# Shaping a minibinder against the methyltransferase RlmH

The target is ribosomal RNA large subunit methyltransferase H (RlmH) from Polynucleobacter asymbioticus. The site combines a helical face, carrying aromatic and charged side chains, with neighbouring loops. The binder has 94 residues and meets this site mainly through its helices 1 and 3.

Target sequence: MRLTIVSVGHKMPDWVATATHDYIKRMPADCSIEIKEIKPDLTPAKEAVKIAAAIPKGSRVIALDERGKDQTTQHLATQLAGWRQEGFDITFLIGGADGLDPSLKTNAQAMWRLSSLTLPHAMARVLLVEQLYRAWTILQGHPYHRE

Starting binder: SIEVFSSKNFKLEYDPKTGRWKITSDLSEDQALRVARLFLYEFLGFKFLEGESEEKLDEMIKKFAEQVGESYEDLKERWEIHKNAFEKERKANQ

Computed backbone of the complex, before any changes:
């Protein structure tokens, strides 16, 4: 199972980039995370062309949007377990300042909300990666996160 | 008290006199804690760069864990990841 994060990027503080890579490094080979950064464009529609091209073939797409369904860490862990068992590859989409183009959200298999608030885009990436790591530790029975 | 992070529907505060944390939010508990942990690590990171002692930072983590009902050990592990990231940034700027 490969997890891909396609993110429209702005400049990140170095500590955000470093922490994100350290979380990714802790993930196992059969639940790997790769980040693909998309340069911001004038419109979400132009960004959508670049985002779509970056989605790995056969990957299931989850759009991250504030209007998406709330996902608890436990629900994310349950989803991760199912995807791993089925051998699905998953791609998460994080839009730029003006969000994701509607075409990407309409074509996605799901639309999720990891935070309903006003995070800088750089923080959205580290938040998602930390949440995927937490979900993985739940699957390994790690005492850190309890039900 | 110190305003660690604030937005329309979320606020994280720290009172250095009492050592207590305060989360004010319309979010679900899971979402509020998710955001609060992220800004906890950022706040600790800047305190670390300012020269705050490891012992004091550890005390702040312990108090947070106690107040929100989370494992101190797991928060500490995550803090070590963020601390190492802040330390690398400090060294790169020498």
């Amino acid at each position: 199972m490969r997890l891909t994060i396609v993110s429209v990027g702005h400049k990140m503080p170095d500590w955000v980039a470093t922490a994100t890579h350290d979380y990714i490094k802790r993930m196992p080979a059969d639940c790997s995370i790769e980040i693909k950064e998309i340069k911001p464009d004038l419109t979400p529609a132009k960004e959508a062309v670049k985002i779509a091209a970056a989605i790995p073939k056969g990957s299931r797409v989850i759009a991250l949007d504030e209007r998406g369904k709330d996902q608890t860490t436990q629900h994310l862990a349950t989803q991760l377990a199912g995807w791993r068992q089925e051998g699905f590859d998953i791609t998460f989409l994080i839009g730029g300042a003006d969000g994701l183009d509607p075409s990407l959200k309409t074509n996605a298999q799901a639309m999720w909300r990891l935070s309903s608030l006003t995070l800088p885009h750089a923080m959205a990436r580290v938040l998602l990666v930390e949440q995927l790591y937490r979900a993985w530790t739940i699957l390994q029975g790690h005492p850190y996160h309890r039900e | 008290s110190i305003e660690v992070f604030s937005s329309k529907n979320f606020k994280l505060e720290y009172d250095p006199k009492t050592g207590r944390w305060k989360i004010t939010s319309d979010l679900s508990e899971d979402q509020a804690l998710r955001v609060a942990r992220l800004f906890l690590y950022e706040f600790l990171g800047f305190k670390f760069l300012e020269g705050e002692s490891e012992e004091k930072l550890d005390e702040m983590i312990k108090k947070f864990a106690e107040q929100v009902g989370e494992s101190y050990e797991d928060l500490k592990e995550r803090w070590e990841i963020h601390k190492n990231a802040f330390e690398k940034e400090r060294k790169a700027n020498q």

Every structure and binding change here is computed by a model, not measured. Each design is built from, and compared with, the best one so far, called the working design.

## The helices around target Trp15

Binder His82, in helix 3, packs against target Tyr23 and hydrogen-bonds to it. What does p.His82Tyr do? It is predicted to boost binding greatly, and it enters the working design. Tyr82 lies against target Trp15 and Ala19, where its larger ring probably covers nonpolar surface better.

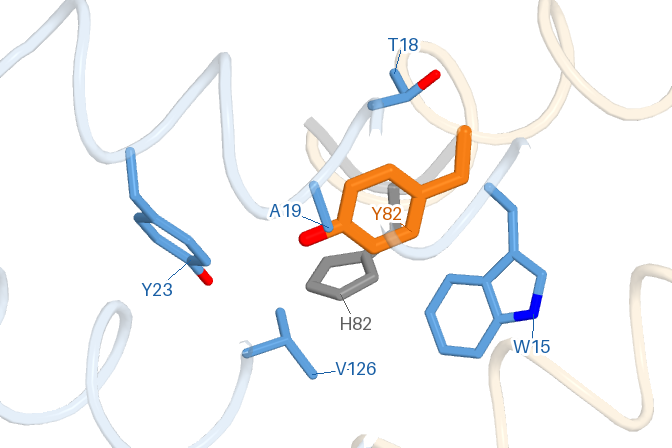
Binder p.His82Tyr near target Trp15, Ala19 and Tyr23, with the old side chain gray, the new one orange and target residues blue. Throughout, dashed lines are the polar contacts of just the one model drawn; only those that persist from model to model count as bonds in the text.

Binder Glu42, in helix 1, touches target Trp15, while in helix 3 Ile81 touches target Asp22 and Ala85 touches target Asp14 and Trp15. How does p.Glu42Phe + p.Ile81Gln + p.Ala85Asn fare? This design is far less likely to bind, by the model. No reliable pose emerges, and the blame cannot be divided among the mutations.

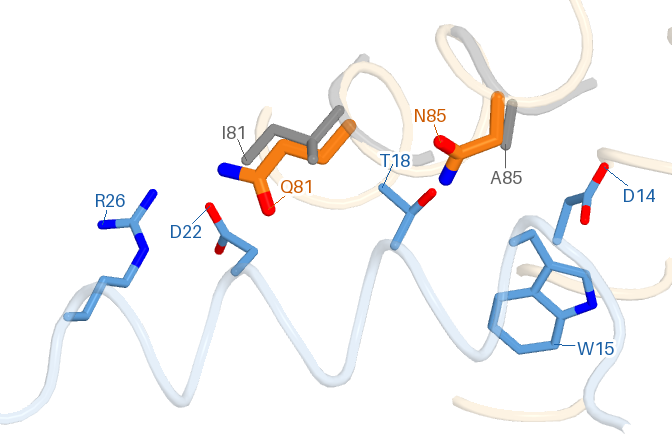
Binder p.Ile81Gln and p.Ala85Asn, laid onto the earlier pose, near target Asp14, Trp15 and Asp22.

In helix 1, binder Val35 rests on target Leu117. What follows from the extra carbon of p.Val35Leu? It is predicted to diminish binding. Leucine contacts target Leu119 instead, suggesting that the shorter valine fits this hydrophobic spot better.

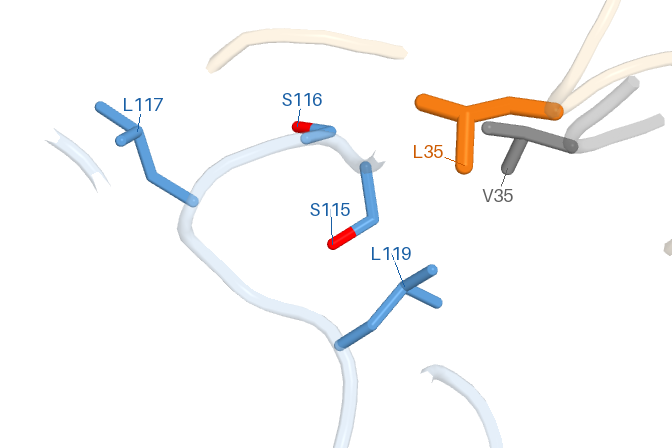
Binder p.Val35Leu near target Leu117 and Leu119.

Its neighbour Arg34 hydrogen-bonds to target Gln131 and the backbone of target Gln71 and Leu114, and packs against target Leu127 and Gln131. What is the effect of p.Arg34Val? It is predicted to destabilize the complex. Valine keeps the packing but has no side-chain donors, so the lost hydrogen bonds are the likely cost.

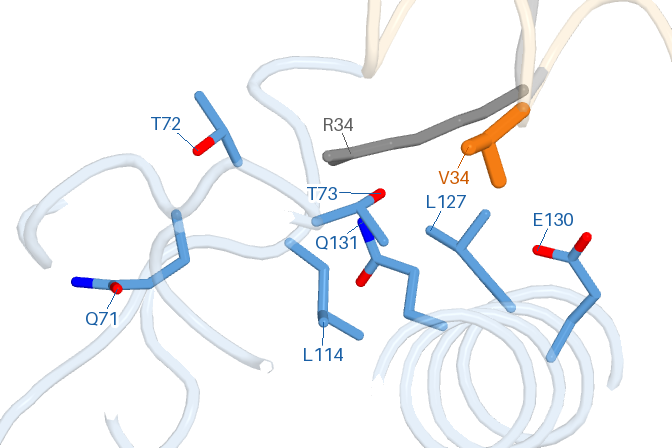
Binder p.Arg34Val near target Gln71, Leu114, Leu127 and Gln131.

Binder Tyr82 sits against target Trp15 and Ala19. How does p.Tyr82Met, a flexible hydrophobic replacement, compare? It is predicted to be severely damaging. The model finds no dependable pose, which suggests that hydrophobicity alone cannot replace the flat ring.

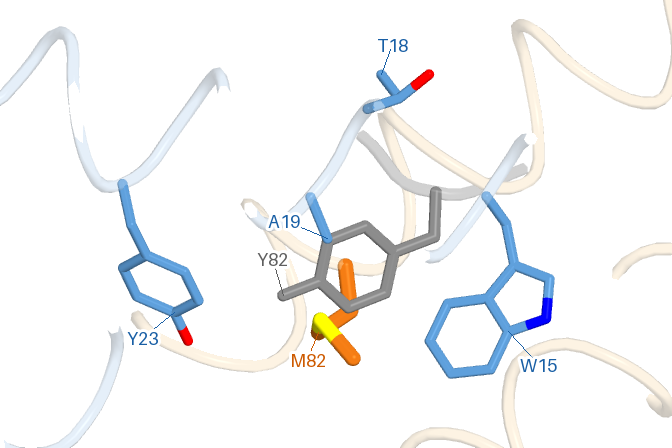
Binder p.Tyr82Met near target Trp15, Ala19 and Tyr23.

Binder Tyr41, in helix 1, also touches target Trp15. What happens with p.Tyr41Thr? It is predicted to be tolerated, with little change, and the working design keeps tyrosine. Threonine makes no lasting target contact, while binder Arg78 and Tyr82 gain contacts with target Glu130. This ring seems dispensable, or its loss is offset.

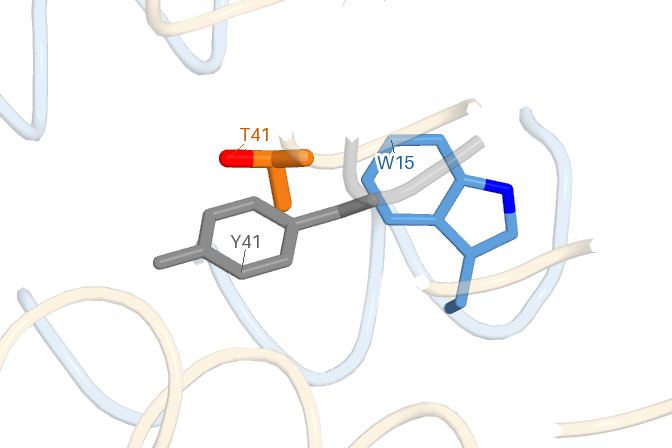
Binder p.Tyr41Thr beside target Trp15.

## From the target's loops to its helical face

Along binder helix 1, Asp30 lies near like-charged target Glu147, Arg37 forms a salt bridge with target Glu130 close to target Arg134, and Glu42 touches target Trp15. What comes of p.Asp30Glu + p.Arg37Gln + p.Glu42Asp? The combination is predicted to diminish binding sharply, leaving no trustworthy pose. Losing the salt bridge may contribute, but no mutation is tested alone.

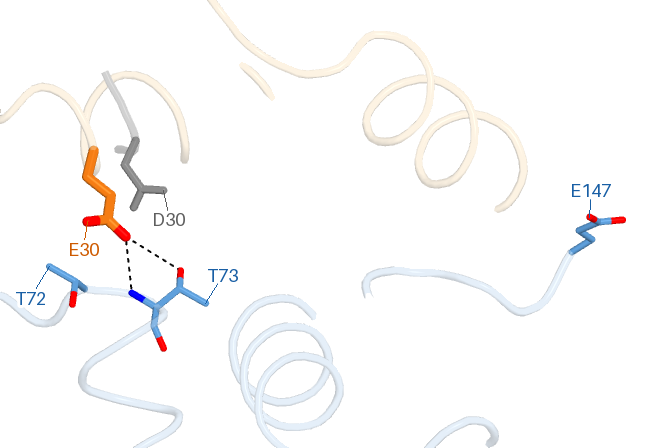
Binder p.Asp30Glu near target Thr72, Thr73 and Glu147.

Binder Leu27, in a loop, packs against target Ser116 and Leu117. What does a charge do here, through p.Leu27Arg? The design is less likely to bind, by the model. Arginine still touches target Leu117 but approaches target Arg113, and repulsion is a plausible cause.

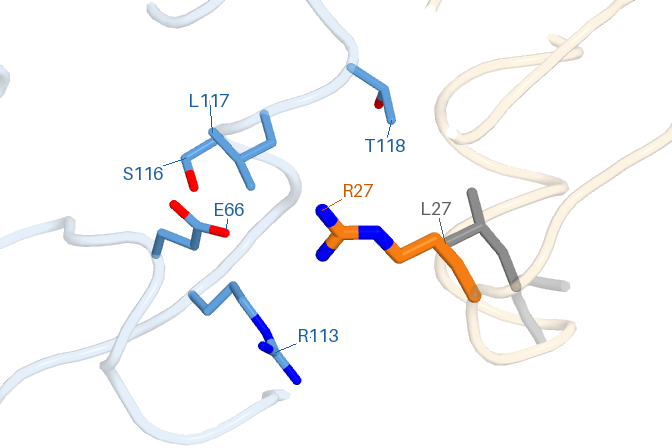
Binder p.Leu27Arg near target Arg113, Ser116 and Leu117.

Binder Ser7, in strand 1, grazes target Leu117; Leu33, in helix 1, grazes target Glu147; and Ala85 contacts target Asp14 and Trp15. Where does p.Ser7Trp + p.Leu33Ile + p.Ala85Ser lead? It is predicted to destabilize the complex. Trp7 reaches target Thr118, Leu119 and Pro120, Ile33 has no persistent contact, and Ser85 adds a hydrogen bond to target Thr18. However, binder Gln31 and Arg34 lose hydrogen bonds, which may outweigh those gains.

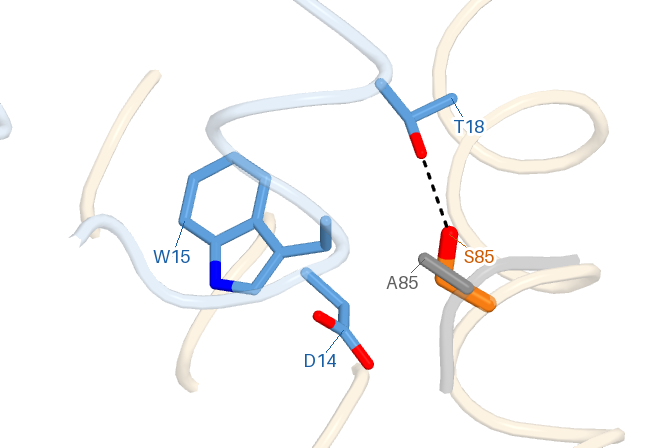
Binder p.Ala85Ser near target Asp14, Trp15 and Thr18.

How does p.Tyr82Trp, enlarging the binder ring that meets target Trp15 and Ala19, turn out? It is predicted to be damaging. The indole touches target Val16, Ala19 and Val126 and hydrogen-bonds to target Tyr23, but both it and binder Glu42 lose touch with target Trp15. Tyrosine's size and shape appear to suit this spot better.

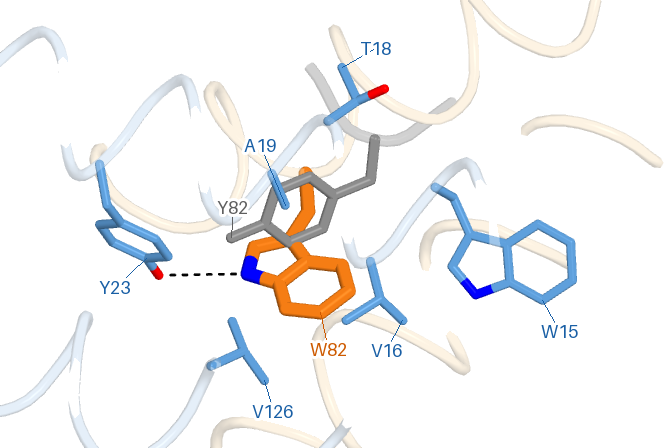
Binder p.Tyr82Trp near target Trp15, Val16, Ala19, Tyr23 and Val126.

What about p.Leu27Ile, swapping the binder leucine on target Ser116 and Leu117 for its isomer? It is predicted to diminish binding greatly. Isoleucine retains only the contact with target Leu117, a change too small to explain the result. Branching next to the backbone might strain the binder's loop.

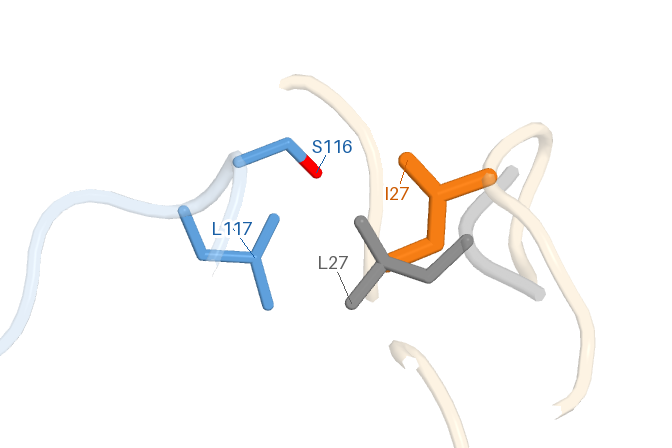
Binder p.Leu27Ile near target Ser116 and Leu117.

## Helix 3 along target Tyr23

Binder Arg78 forms a salt bridge with target Asp22, packs against and hydrogen-bonds to target Tyr23, and lies near target Arg26. What does p.Arg78His bring? It is predicted to stabilize the complex greatly and is carried into the working design. His78 keeps both interactions with target Tyr23 and adds packing against target Tyr133 and Arg134, while binder Tyr82 gains a hydrogen bond to target Glu130. A compact, mostly neutral ring probably suits these tyrosines and avoids repulsion from the target's arginines.

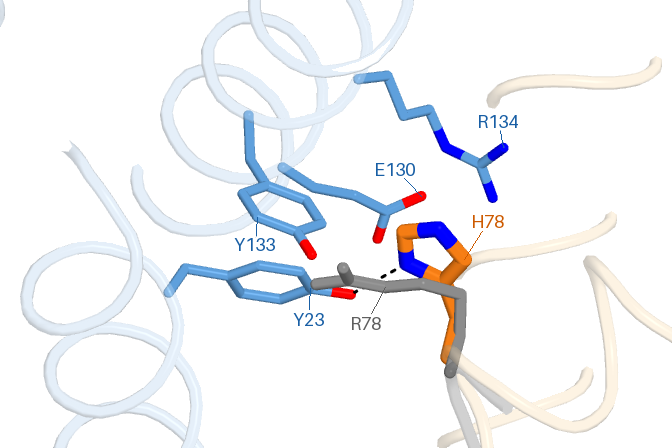
Binder p.Arg78His, with the old binder laid onto the new pose, near target Tyr23, Glu130, Tyr133 and Arg134.

Farther along the helix, binder Lys88 only brushes target Thr18. How does p.Lys88Tyr compare? Predicted binding is essentially unchanged, so lysine stays. Tyrosine does pack against target Thr18, but this peripheral contact seems to add little.

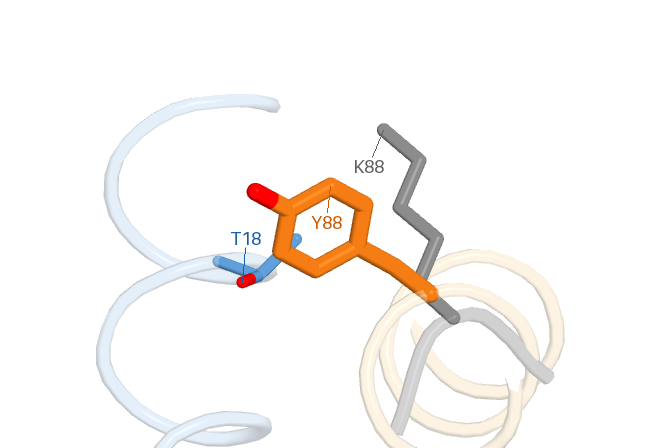
Binder p.Lys88Tyr beside target Thr18.

Binder Ser7 grazes target Leu117, and Ile81 contacts target Ala19, Asp22, Tyr23 and Arg26. Binder Tyr82 now touches target Trp15, Ala19, Tyr23 and Val126 as well as bonding to target Glu130. What results from p.Ser7Tyr + p.Ile81Leu + p.Tyr82Glu? The design is far less likely to bind, by the model, which settles on no convincing pose. An acid in a largely nonpolar pocket beside target Glu130 is a likely problem, though the other mutations may contribute.

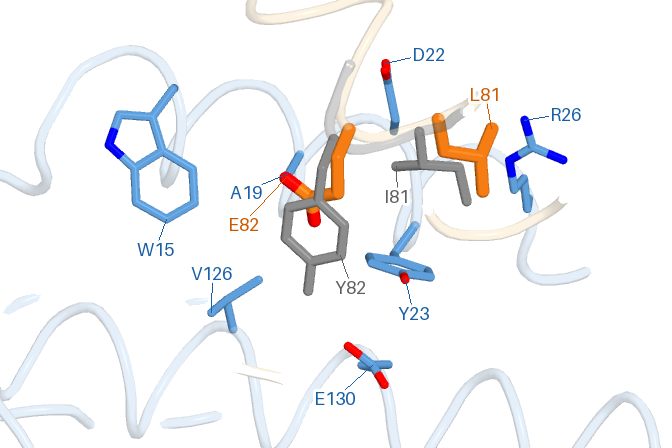
Binder p.Ile81Leu and p.Tyr82Glu, laid onto the earlier pose, near target Trp15, Ala19, Tyr23 and Glu130.

## Helix 1 and the neighbouring loops

Binder Asp30 scarcely reaches target Thr72, Gln31 hydrogen-bonds to the backbone of target Arg113, Leu114 and Ser115, and Val68, in helix 2, has no regular target contact. What does p.Asp30Glu + p.Gln31Glu + p.Val68Thr do? It is predicted to be advantageous, and all three mutations join the working design.

Glu30 packs against target Thr72 and hydrogen-bonds to target Thr73. Glu31, despite the nearby target Asp70, forms a salt bridge with target Arg113 and hydrogen-bonds to target Ser116. Thr68 stays off the interface, and binder Arg34 trades its hydrogen bond to target Gln131 for a salt bridge with target Asp70. This polar network probably explains the gain, but no single mutation can be credited.

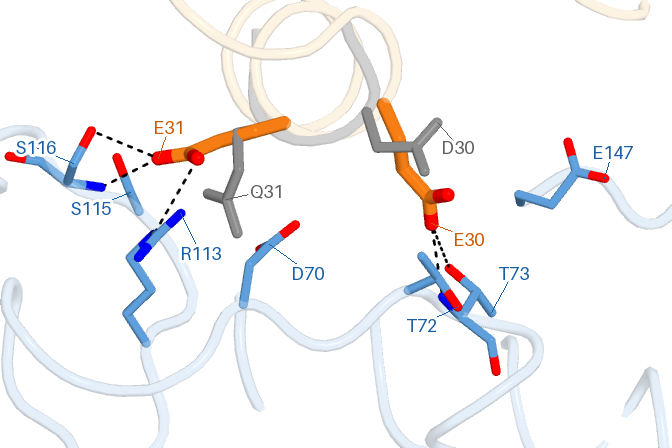
Binder p.Asp30Glu and p.Gln31Glu near target Asp70, Thr72, Thr73, Arg113 and Ser116.

Binder Arg34 thus holds target Asp70 and the backbone of target Gln71 and Leu114. Binder Arg37 leans on target Arg134, and Glu70, in a binder loop, skims target Arg146. How does p.Arg34Val + p.Arg37Leu + p.Glu70Val fare? It is predicted to destabilize the complex severely. Val34 touches only target Gln131, while Leu37 and Val70 hardly reach those target arginines. Losing Arg34's polar bonds probably matters, as in the earlier single mutation, but may not be the whole cause.

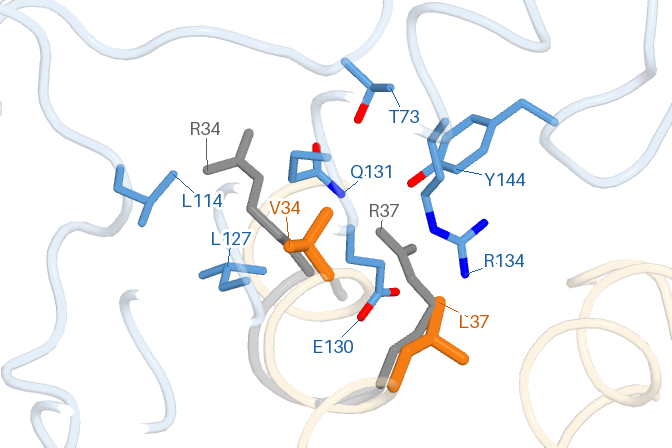
Binder p.Arg34Val and p.Arg37Leu near target Leu114, Gln131 and Arg134.

Binder Leu27 now contacts just target Leu117. What happens when p.Leu27Ala trims it? The mutation is predicted to be tolerated, with about the same binding, and leucine is retained. Alanine still touches target Leu117, and binder Phe5 and Asn9 gain contacts nearby. Side-chain bulk here therefore seems less important than charge or shape.

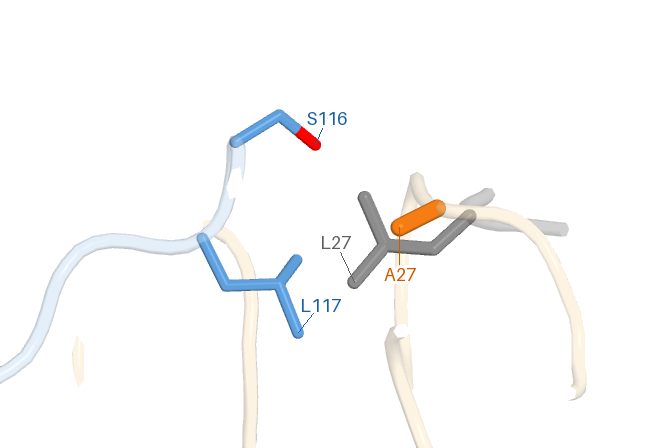
Binder p.Leu27Ala near target Ser116 and Leu117.

## What the target asks of a binder

The best design carries p.Asp30Glu + p.Gln31Glu + p.Val68Thr + p.Arg78His + p.His82Tyr. It has a confidently modelled interface and is predicted to bind far better than the starting binder.

Final binder: SIEVFSSKNFKLEYDPKTGRWKITSDLSEEEALRVARLFLYEFLGFKFLEGESEEKLDEMIKKFAEQTGESYEDLKEHWEIYKNAFEKERKANQ

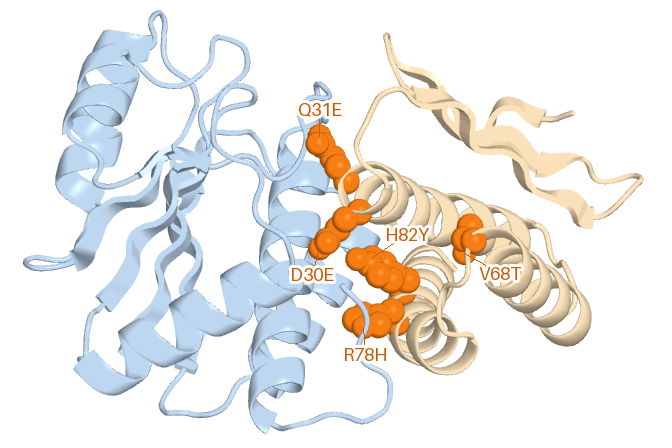
The final complex, with the target pale blue, the binder pale orange and side chains that differ from the start as orange spheres.

On the helical face, the predictions favor moderately sized rings: binder Tyr82 among target Trp15, Ala19, Tyr23 and Val126, and binder His78 against target Tyr23 and Tyr133. At the loops, they favor binder Arg34 bonding to the target backbone, and the design with Glu30 and Glu31 facing target Thr73, Arg113 and Ser116. Between these regions, binder Val35 suits target Leu117, while binder Leu38 and Phe39, never varied, cover target Leu119, Met123 and Leu127.

Binder positions 41 and 88 accept the changes tried, and position 27 takes leucine or alanine. The predictions argue against arginine or isoleucine at binder position 27, valine at 34, leucine at 35, and methionine or tryptophan at 82. They favor well-fitted rings and matched polar groups over simply adding contacts.